Interviewer: What surface of the target does the binder cover?

Designer: It covers a stretch of helices, strands and loops on a DUF1801 domain-containing protein from Thalassolituus, where hydrophobic side chains lie among charged ones. All structures and binding outcomes here are computed predictions, not measurements.

Interviewer: The target's sequence is: MSKHWTPVTERHLAAMLRHAEQQMDPALHQIWQLIRLPLPELWQQHPWGDEGCGFWVVAVFGKTCVYFNDISQGFNSSIFMSWGHIEDYQTHTDALDVHLERLFQSHPDLTSAAN

The starting design, a 75-residue minibinder, is: SSEEIIERLERHIERIKERIQILLEELAELYRSSGGSESTRREMEQAIKFIRFLLENLAYAREELREVREEEERR

Backbone model:
């Protein structure tokens, strides 16, 4: 039986989200408000999520979810094919604001005109 | 469960609708109060872009909800 980890608590996750929001410029903060879930959800991800009962998903847009990777202690994104299941896994992660900035820099129409 | 997923998707859809409504109200206020300044025009254009993005996301979420309900009906 492999050693497993537990997801961060909702309280700890909320603190991480508040911190990241303070780092976002106004344009990124507006995008975050468009995509964030009303409440974070634990989604399954095989096989790495299986050790910790899933990963926290904090935002969804289109067929993309943004999740917190407890193993790497940071945020990344994945496609999903059905609600509640994360399709991909990447070991590289970043703070939420850094990840979102990179994710949306290719969508100039969503950023402020002053970008 | 399917029932939990349906509830979560419905909540997500309602949040998208609420954000669209907020932006529509913002557009109406910008139209009434500022009268066409350059900064007002840029704010209106940005709000329209966000509404388009949210409408696309709403369509995706509604399709996901439809698929979950169809799977539940097959059981």
């Amino acid at each position: 039986m492999s050693k497993h980890w537990t997801p961060v608590t909702e309280r700890h996750l909320a603190a991480m989200l508040r911190h990241a929001e303070q780092q976002m410029d106004p344009a990124l903060h507006q995008i975050w408000q468009l995509i964030r879930l009303p409440l974070p959800e634990l989604w399954q991800q095989h096989p790495w999520g299986d050790e910790g009962c899933g990963f926290w998903v904090v935002a969804v847009f289109g067929k993309t979810c943004v999740y917190f990777n407890d193993i790497s202690q940071g945020f990344n994104s994945s496609i999903f094919m059905s609600w509640g299941h994360i399709e991909d896994y990447q070991t590289h992660t970043d703070a939420l604001d850094v990840h979102l900035e990179r994710l949306f820099q290719s969508h100039p129409d969503l950023t402020s005109a002053a970008n | 469960s399917s029932e939990e997923i349906i509830e979560r998707l419905e909540r997500h859809i309602e949040r998208i609708k609420e954000r669209i409504q907020i932006l529509l109200e913002e557009l109406a206020e910008l139209y009434r109060s500022s009268g066409g300044s350059e900064s007002t025009r840029r704010e209106m254009e940005q709000a329209i872009k966000f509404i388009r993005f949210l409408l696309e996301n709403l369509a995706y979420a509604r399709e996901e909800l439809r698929e979950v309900r169809e799977e539940e009906e097959r059981r």

How do they meet?

Designer: Binder helix 1 runs past target Gln33, Arg36, Pro38 and Trp83. Helix 2 lies against target Leu34, Phe61 and Leu110 and extends to Lys63 and Trp83. Each mutant is compared with the current lead, initially this design.

Interviewer: How does R8Y/L9F fare in helix 1?

Designer: It ranks far lower. Binder Arg8 rests against target Glu41, and binder Leu9 against target Trp83, but the mutant has no reliable predicted placement. The aromatic rings may be too bulky here, though neither can be blamed separately.

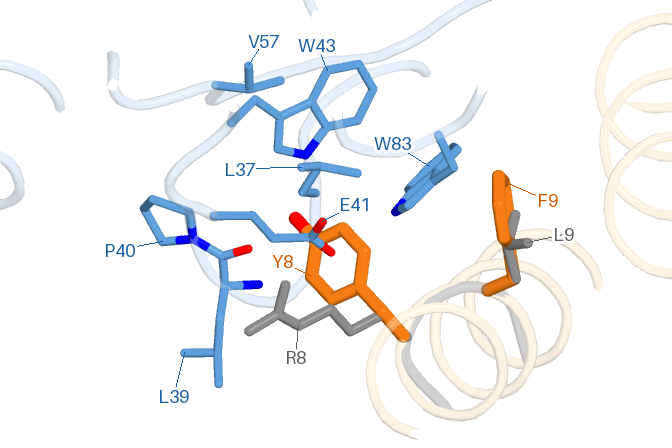
R8Y/L9F overlaid on the lead's pose, with old side chains gray, new ones orange, and target residues, including Glu41 and Trp83, blue. Throughout, dashed lines are the polar contacts of just the one model drawn; only those that persist from model to model count as bonds in the text.

Interviewer: What about R11D/R19L, in the same helix?

Designer: That pair is computed to be strongly unfavorable, leaving the binder's position uncertain. Binder Arg11 only grazes target Pro38, while binder Arg19 hydrogen-bonds to the backbone of target Gln33. Leucine's side chain cannot make that bond, but the charge reversal at 11 could also matter.

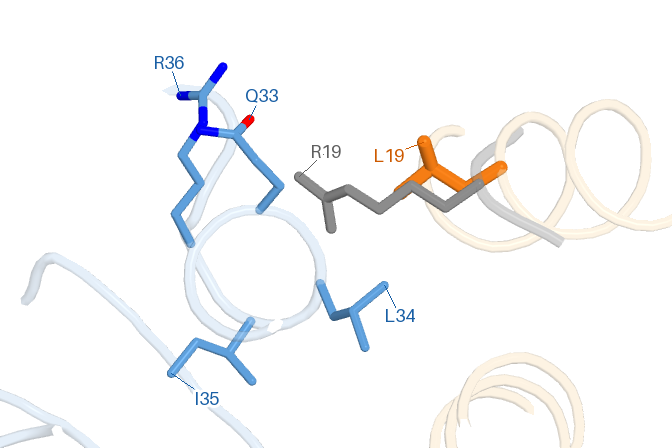
R19L overlaid on the lead's pose, near target Gln33, Leu34 and Arg36.

Interviewer: And Q46N, in helix 2?

Designer: It ranks lower. Binder Gln46 brushes target Ala113, whereas the shorter asparagine finds no lasting partner. Over in helix 1, binder His12 also loses contact with target Leu37, which suggests a shift in how the binder sits.

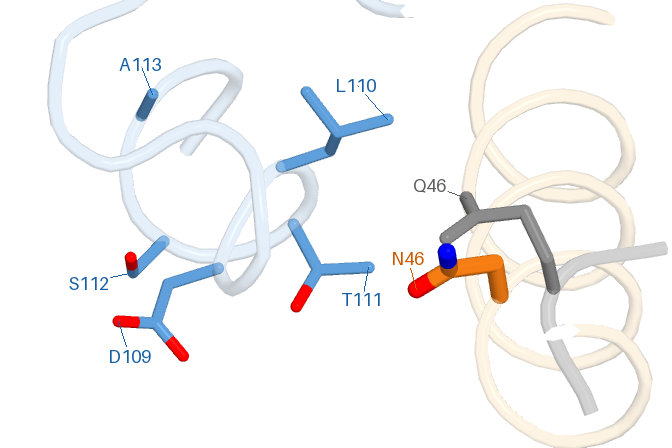
Q46N beside the target segment from Asp109 to Ala113.

Interviewer: What does Y60Q do?

Designer: The mutant ranks much lower. Binder Tyr60, in helix 2, lies against target Gly62 and Lys63, and with glutamine no dependable complex emerges. A broad ring probably covers this loop better than a flexible amide.

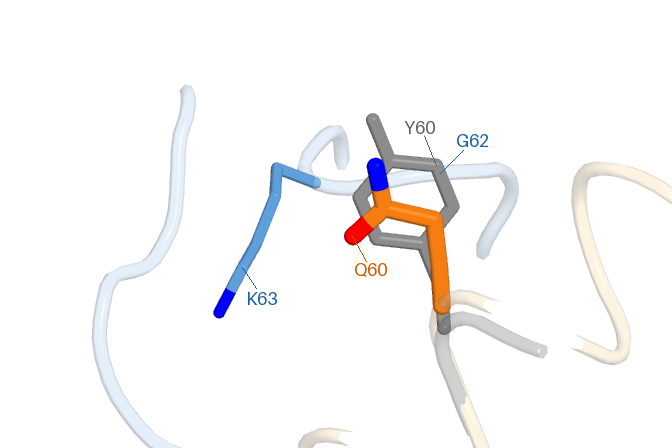
Y60Q with target Gly62 and Lys63.

Interviewer: How about K49F/F53L?

Designer: It is computed to be very unfavorable. In helix 2, binder Lys49 skims target Asp109, and binder Phe53 nestles among target Leu34, Ile35, Phe61 and Leu110. The mutant cannot be placed with confidence. Leucine may underfill that hydrophobic patch, although the pair does not isolate its effect.

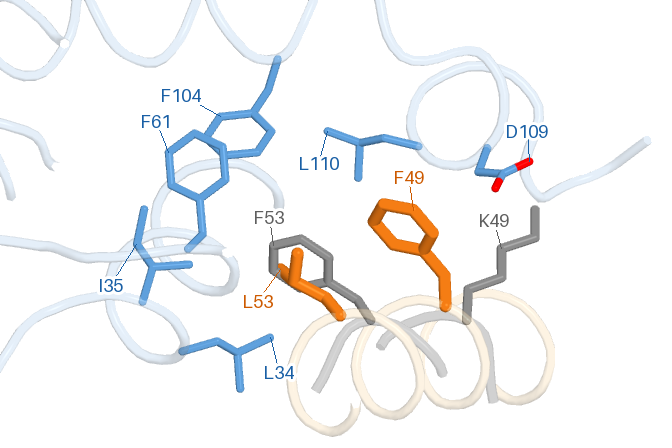
K49F/F53L with target Leu34, Phe61, Asp109 and Leu110.

Interviewer: And F53K alone?

Designer: It ranks far lower, without a trustworthy bound arrangement. The substitution removes a ring from the same hydrophobic patch and introduces a charge, which is likely costly to bury there.

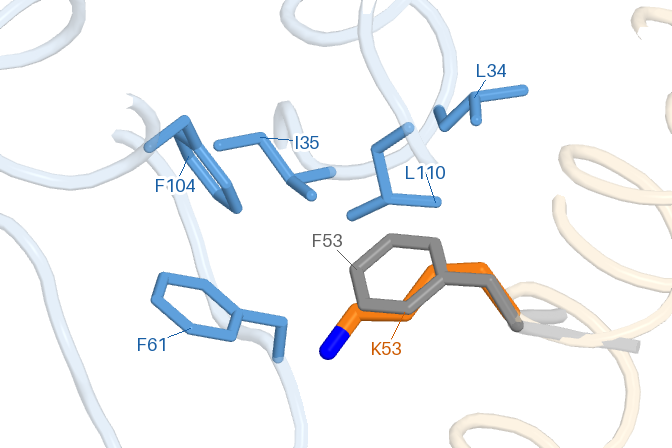
F53K overlaid on the lead's pose, among target Ile35, Phe61 and Leu110.

Interviewer: What happens with I5A?

Designer: This substitution is computed to be strongly unfavorable. Binder Ile5, early in helix 1, leans on target Trp83. Alanine presumably falls short of that ring, and the predicted docking becomes unreliable.

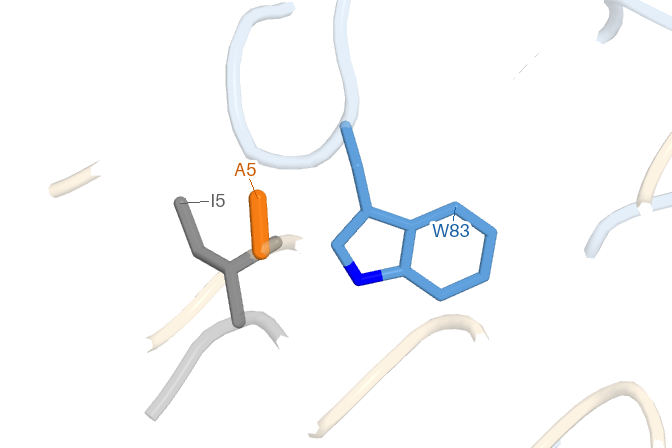
I5A next to target Trp83.

Interviewer: How does L9M compare?

Designer: It ranks far below the current lead. Binder Leu9 also meets target Trp83, and methionine yields no convincing placement. Both side chains are hydrophobic, so leucine's branched shape may be what suits this spot.

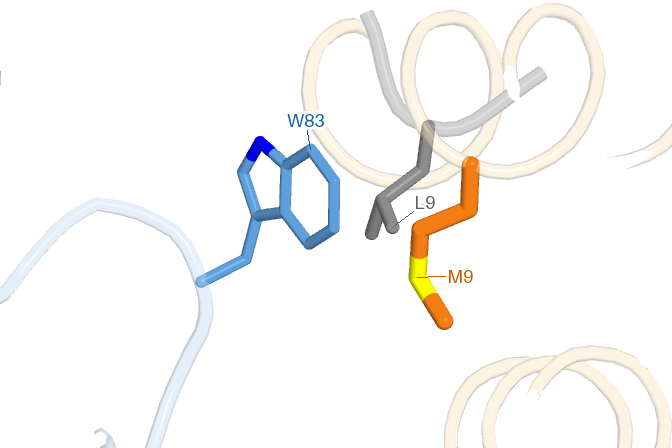
L9M next to target Trp83.

Interviewer: What of R8M/Q46L, with a substitution in each helix?

Designer: It ranks much lower, and the binding geometry is unresolved. Methionine removes the binder's positive charge beside target Glu41, while leucine replaces a glutamine in faint contact with target Ala113. Lost charge attraction is plausible, but the two effects cannot be separated.

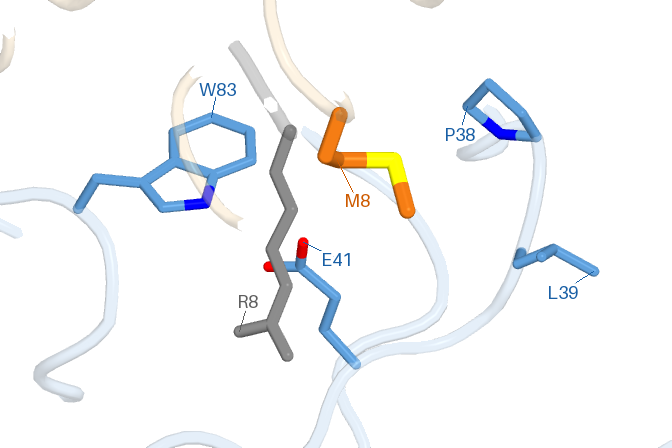
R8M with target Pro38, Glu41 and Trp83.

Interviewer: And L9V/Q46E?

Designer: The pair is computed to be highly unfavorable. Valine shortens the side chain facing target Trp83, and glutamate adds a negative charge near the target segment carrying Asp109. Either could hurt, and there is no reliable complex to decide between them.

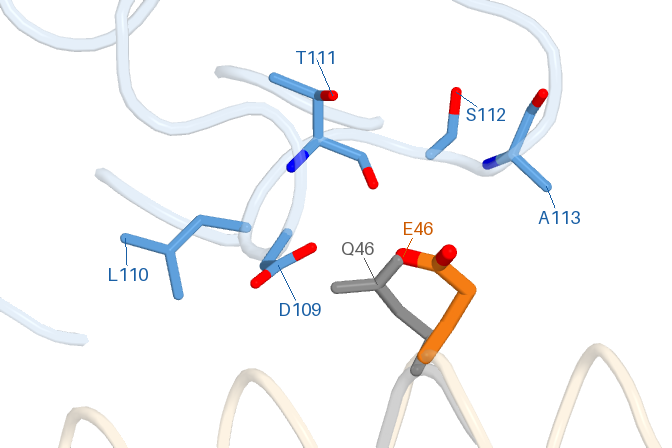
Q46E overlaid on the lead's pose, beside target Asp109 through Ala113.

Interviewer: What does R19N do?

Designer: It ranks higher and becomes the current lead. Binder Arg19 bonds to the backbone of target Gln33 but sits close to the likewise positive target Arg36. Binder Asn19 instead rests on target Leu34, which binder Phe53 stops contacting. Relief of repulsion may help. The earlier R11D/R19L also removes that charge, so either a small polar residue suits position 19 better or R11D causes that loss.

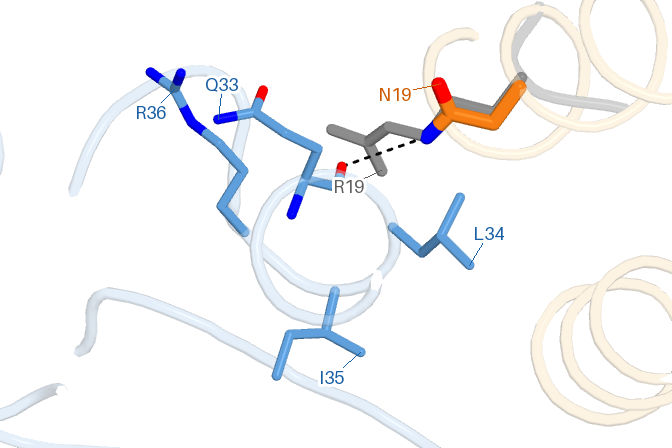
R19N with target Gln33, Leu34 and Arg36.

Interviewer: With Asn19 in place, how does K49F fare alone?

Designer: It is computed to be unfavorable. Phenylalanine contacts target Asp109, as binder Lys49 does in this lead, but offers no complementary charge. Binder Gln46 also loses the hydrogen bond it now makes to the backbone of target Leu110, so the ring may disturb the local fit.

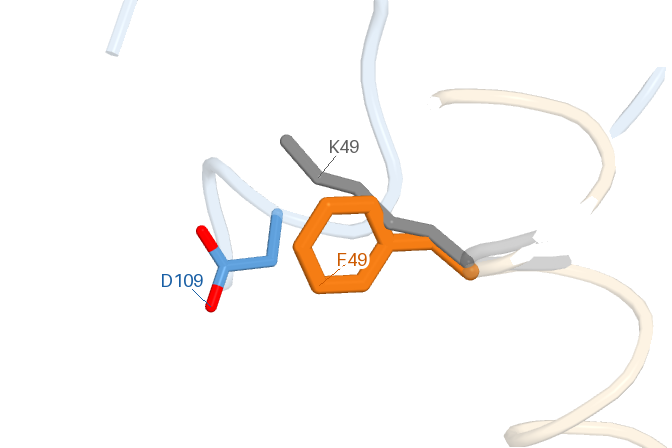
K49F beside target Asp109.

Interviewer: What about F50M/E64S, both in helix 2?

Designer: That mutant ranks lower. Binder Phe50 touches target Gln30, Ile31, Leu34 and Leu110, while methionine keeps only Gln30 and Leu34. Binder Glu64 lies against target Ser82 and Trp83 and hydrogen-bonds to the latter's backbone, whereas serine merely grazes target Lys63, Phe80 and Trp83. Either loss could contribute.

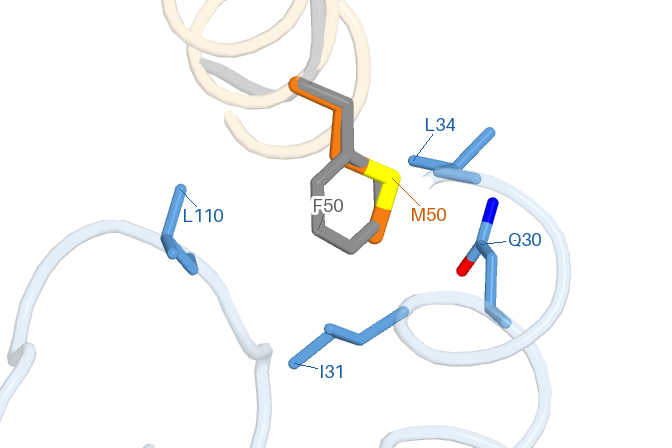
F50M with target Gln30, Ile31, Leu34 and Leu110.

Interviewer: And Q46T?

Designer: It ranks about level, so the current lead stays. Threonine gives up binder Gln46's bond to the backbone of target Leu110 and forms no persistent contact in return. That bond therefore seems dispensable.

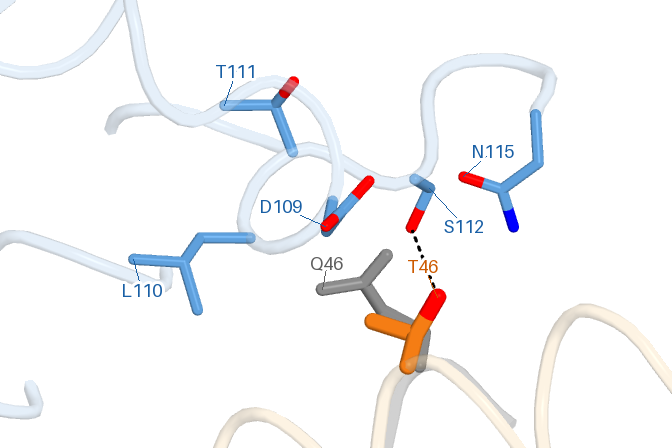
Q46T near target Asp109, Leu110 and Ser112.

Interviewer: How does K49R/F53M do?

Designer: It is computed to be very unfavorable, with no well-defined placement. Arginine preserves the positive charge near target Asp109, but methionine replaces the ring against target Ile35, Phe61 and Leu110. Losing the ring is the likelier cause, given F53K, though this pair cannot prove it.

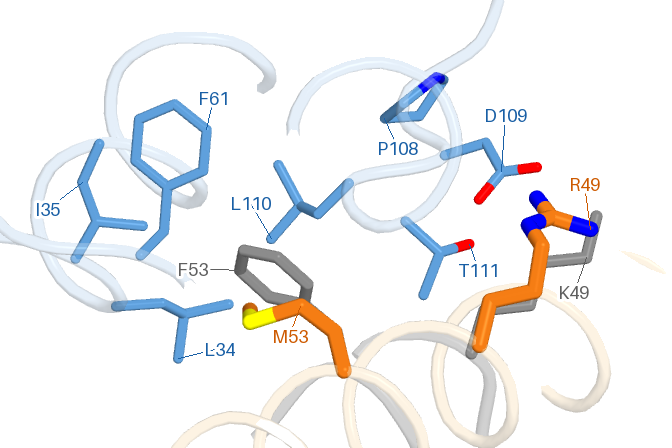
K49R/F53M with target Ile35, Phe61, Asp109 and Leu110.

Interviewer: What is the result for N57L?

Designer: It ranks far lower. Binder Asn57, in helix 2, sits against target Phe61 and hydrogen-bonds to the backbone of target Gly62. With leucine, the complex is no longer confidently predicted, perhaps because a nonpolar side chain leaves that backbone group without a partner.

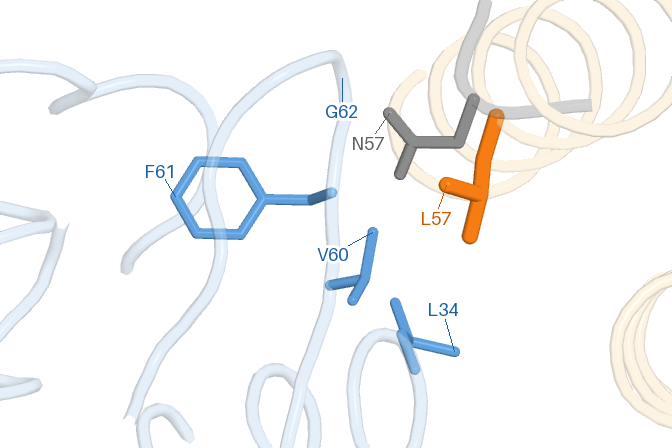
N57L overlaid on the lead's pose, near target Phe61 and Gly62.

Interviewer: And K49I/F50L?

Designer: This pair is computed to be favorable, and both substitutions join Asn19 in the current lead. Binder Ile49 keeps the contact with target Asp109 and adds target Leu110. Binder Leu50 retains target Gln30 and Leu34 but lets go of Ile31 and Leu110. The two aliphatic side chains may share this surface better, though neither earns the credit alone.

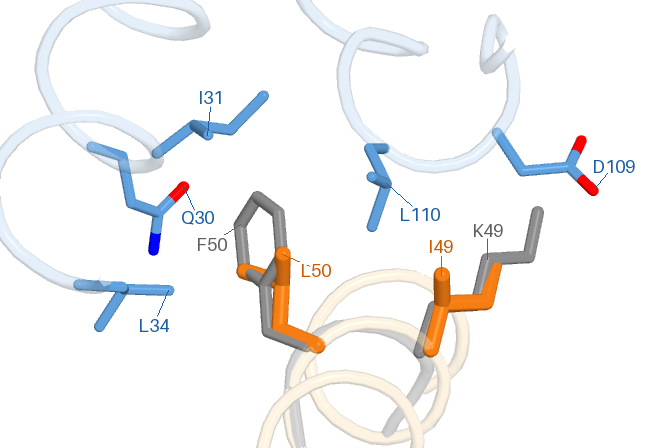
K49I/F50L with target Gln30, Leu34, Asp109 and Leu110.

Interviewer: From there, what does L50I/F53Y do?

Designer: It ranks much lower, and its docking is uncertain. Isoleucine moves the branch point of the side chain facing target Gln30 and Leu34, while tyrosine brings a hydroxyl toward target Ile35, Phe61 and Leu110. Poor shape, a buried polar group or both could explain the drop.

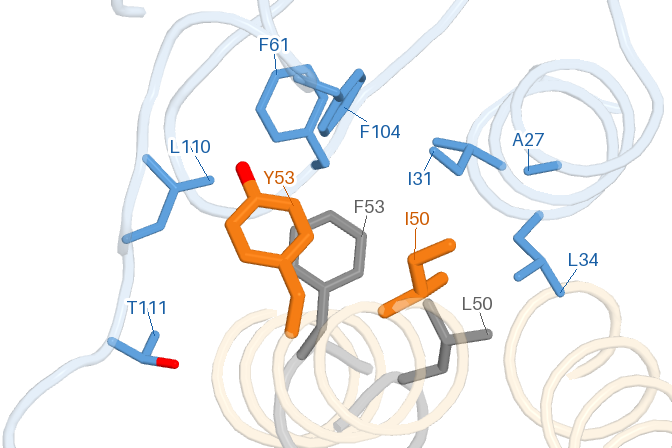
L50I/F53Y among target Ile31, Leu34, Phe61 and Leu110.

Interviewer: How about H12F/R15Y, in helix 1?

Designer: It ranks higher and becomes the current lead. Binder Phe12 keeps histidine's contacts with target Leu37 and Trp83 and adds Pro38 and Val60. Binder Tyr15 stays on target Pro38, as arginine does, but also lies along target Arg36 and hydrogen-bonds to it and to the backbone of target Gln33. Binder Glu64 trades target Ser82 for Phe80. Fuller packing and the new bonds may both help, but their shares are unknown.

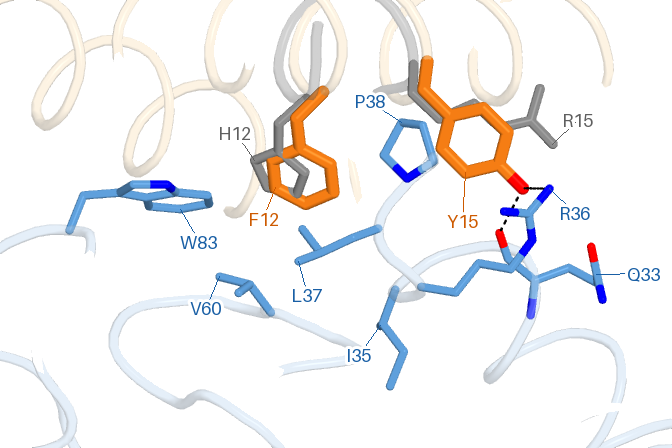
H12F/R15Y with target Gln33, Arg36, Pro38, Val60 and Trp83.

Interviewer: Which design is best overall?

Designer: The one carrying H12F/R15Y/R19N/K49I/F50L, which ranks far higher than the start and has a confidently predicted interface. Its sequence is: SSEEIIERLERFIEYIKENIQILLEELAELYRSSGGSESTRREMEQAIILIRFLLENLAYAREELREVREEEERR

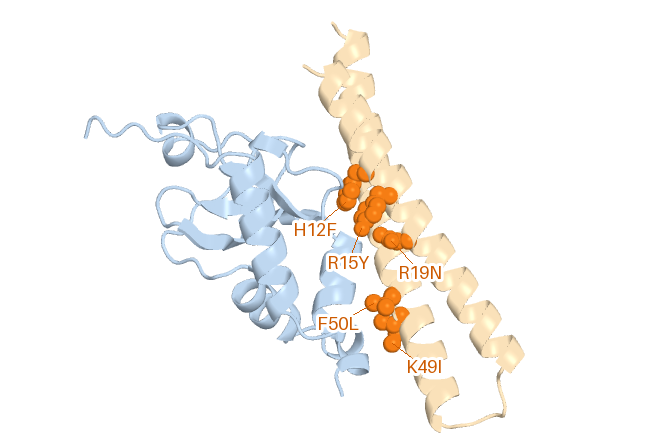
The whole final complex, with the target pale blue, the binder pale orange and the side chains that differ from the start as orange spheres.

Interviewer: What does this target want from a binder?

Designer: On binder helix 1, the predictions favor branched hydrophobic Ile5 and Leu9 against target Trp83, with Arg8 retained beside target Glu41. They also favor the binder's aromatic pair, Phe12 and Tyr15, around the target loop from Arg36 to Pro38, and a small neutral Asn19 against target Leu34.

On helix 2, they favor aliphatic Ile49 and Leu50 together, and Phe53 on the patch formed by target Ile35, Phe61 and Leu110. Binder Asn57 and Glu64 supply polar groups for the target backbone at Gly62 and Trp83, and Glu64 also forms a salt bridge with target Lys63. Binder Tyr60 provides a ring over target Gly62 and Lys63. Binder position 46 accepts threonine as well as glutamine, although asparagine ranks lower.

The predictions argue against shrinking binder Ile5 to alanine, swapping Leu9 even for methionine, putting leucine at 57 or trading the ring at 60 for glutamine. Every mutant that replaces binder Phe53, alone or in a pair, ranks far lower. Hydrophobicity alone appears insufficient, since the favored side chains seem to match the local shape while keeping polar partners for the target's backbone.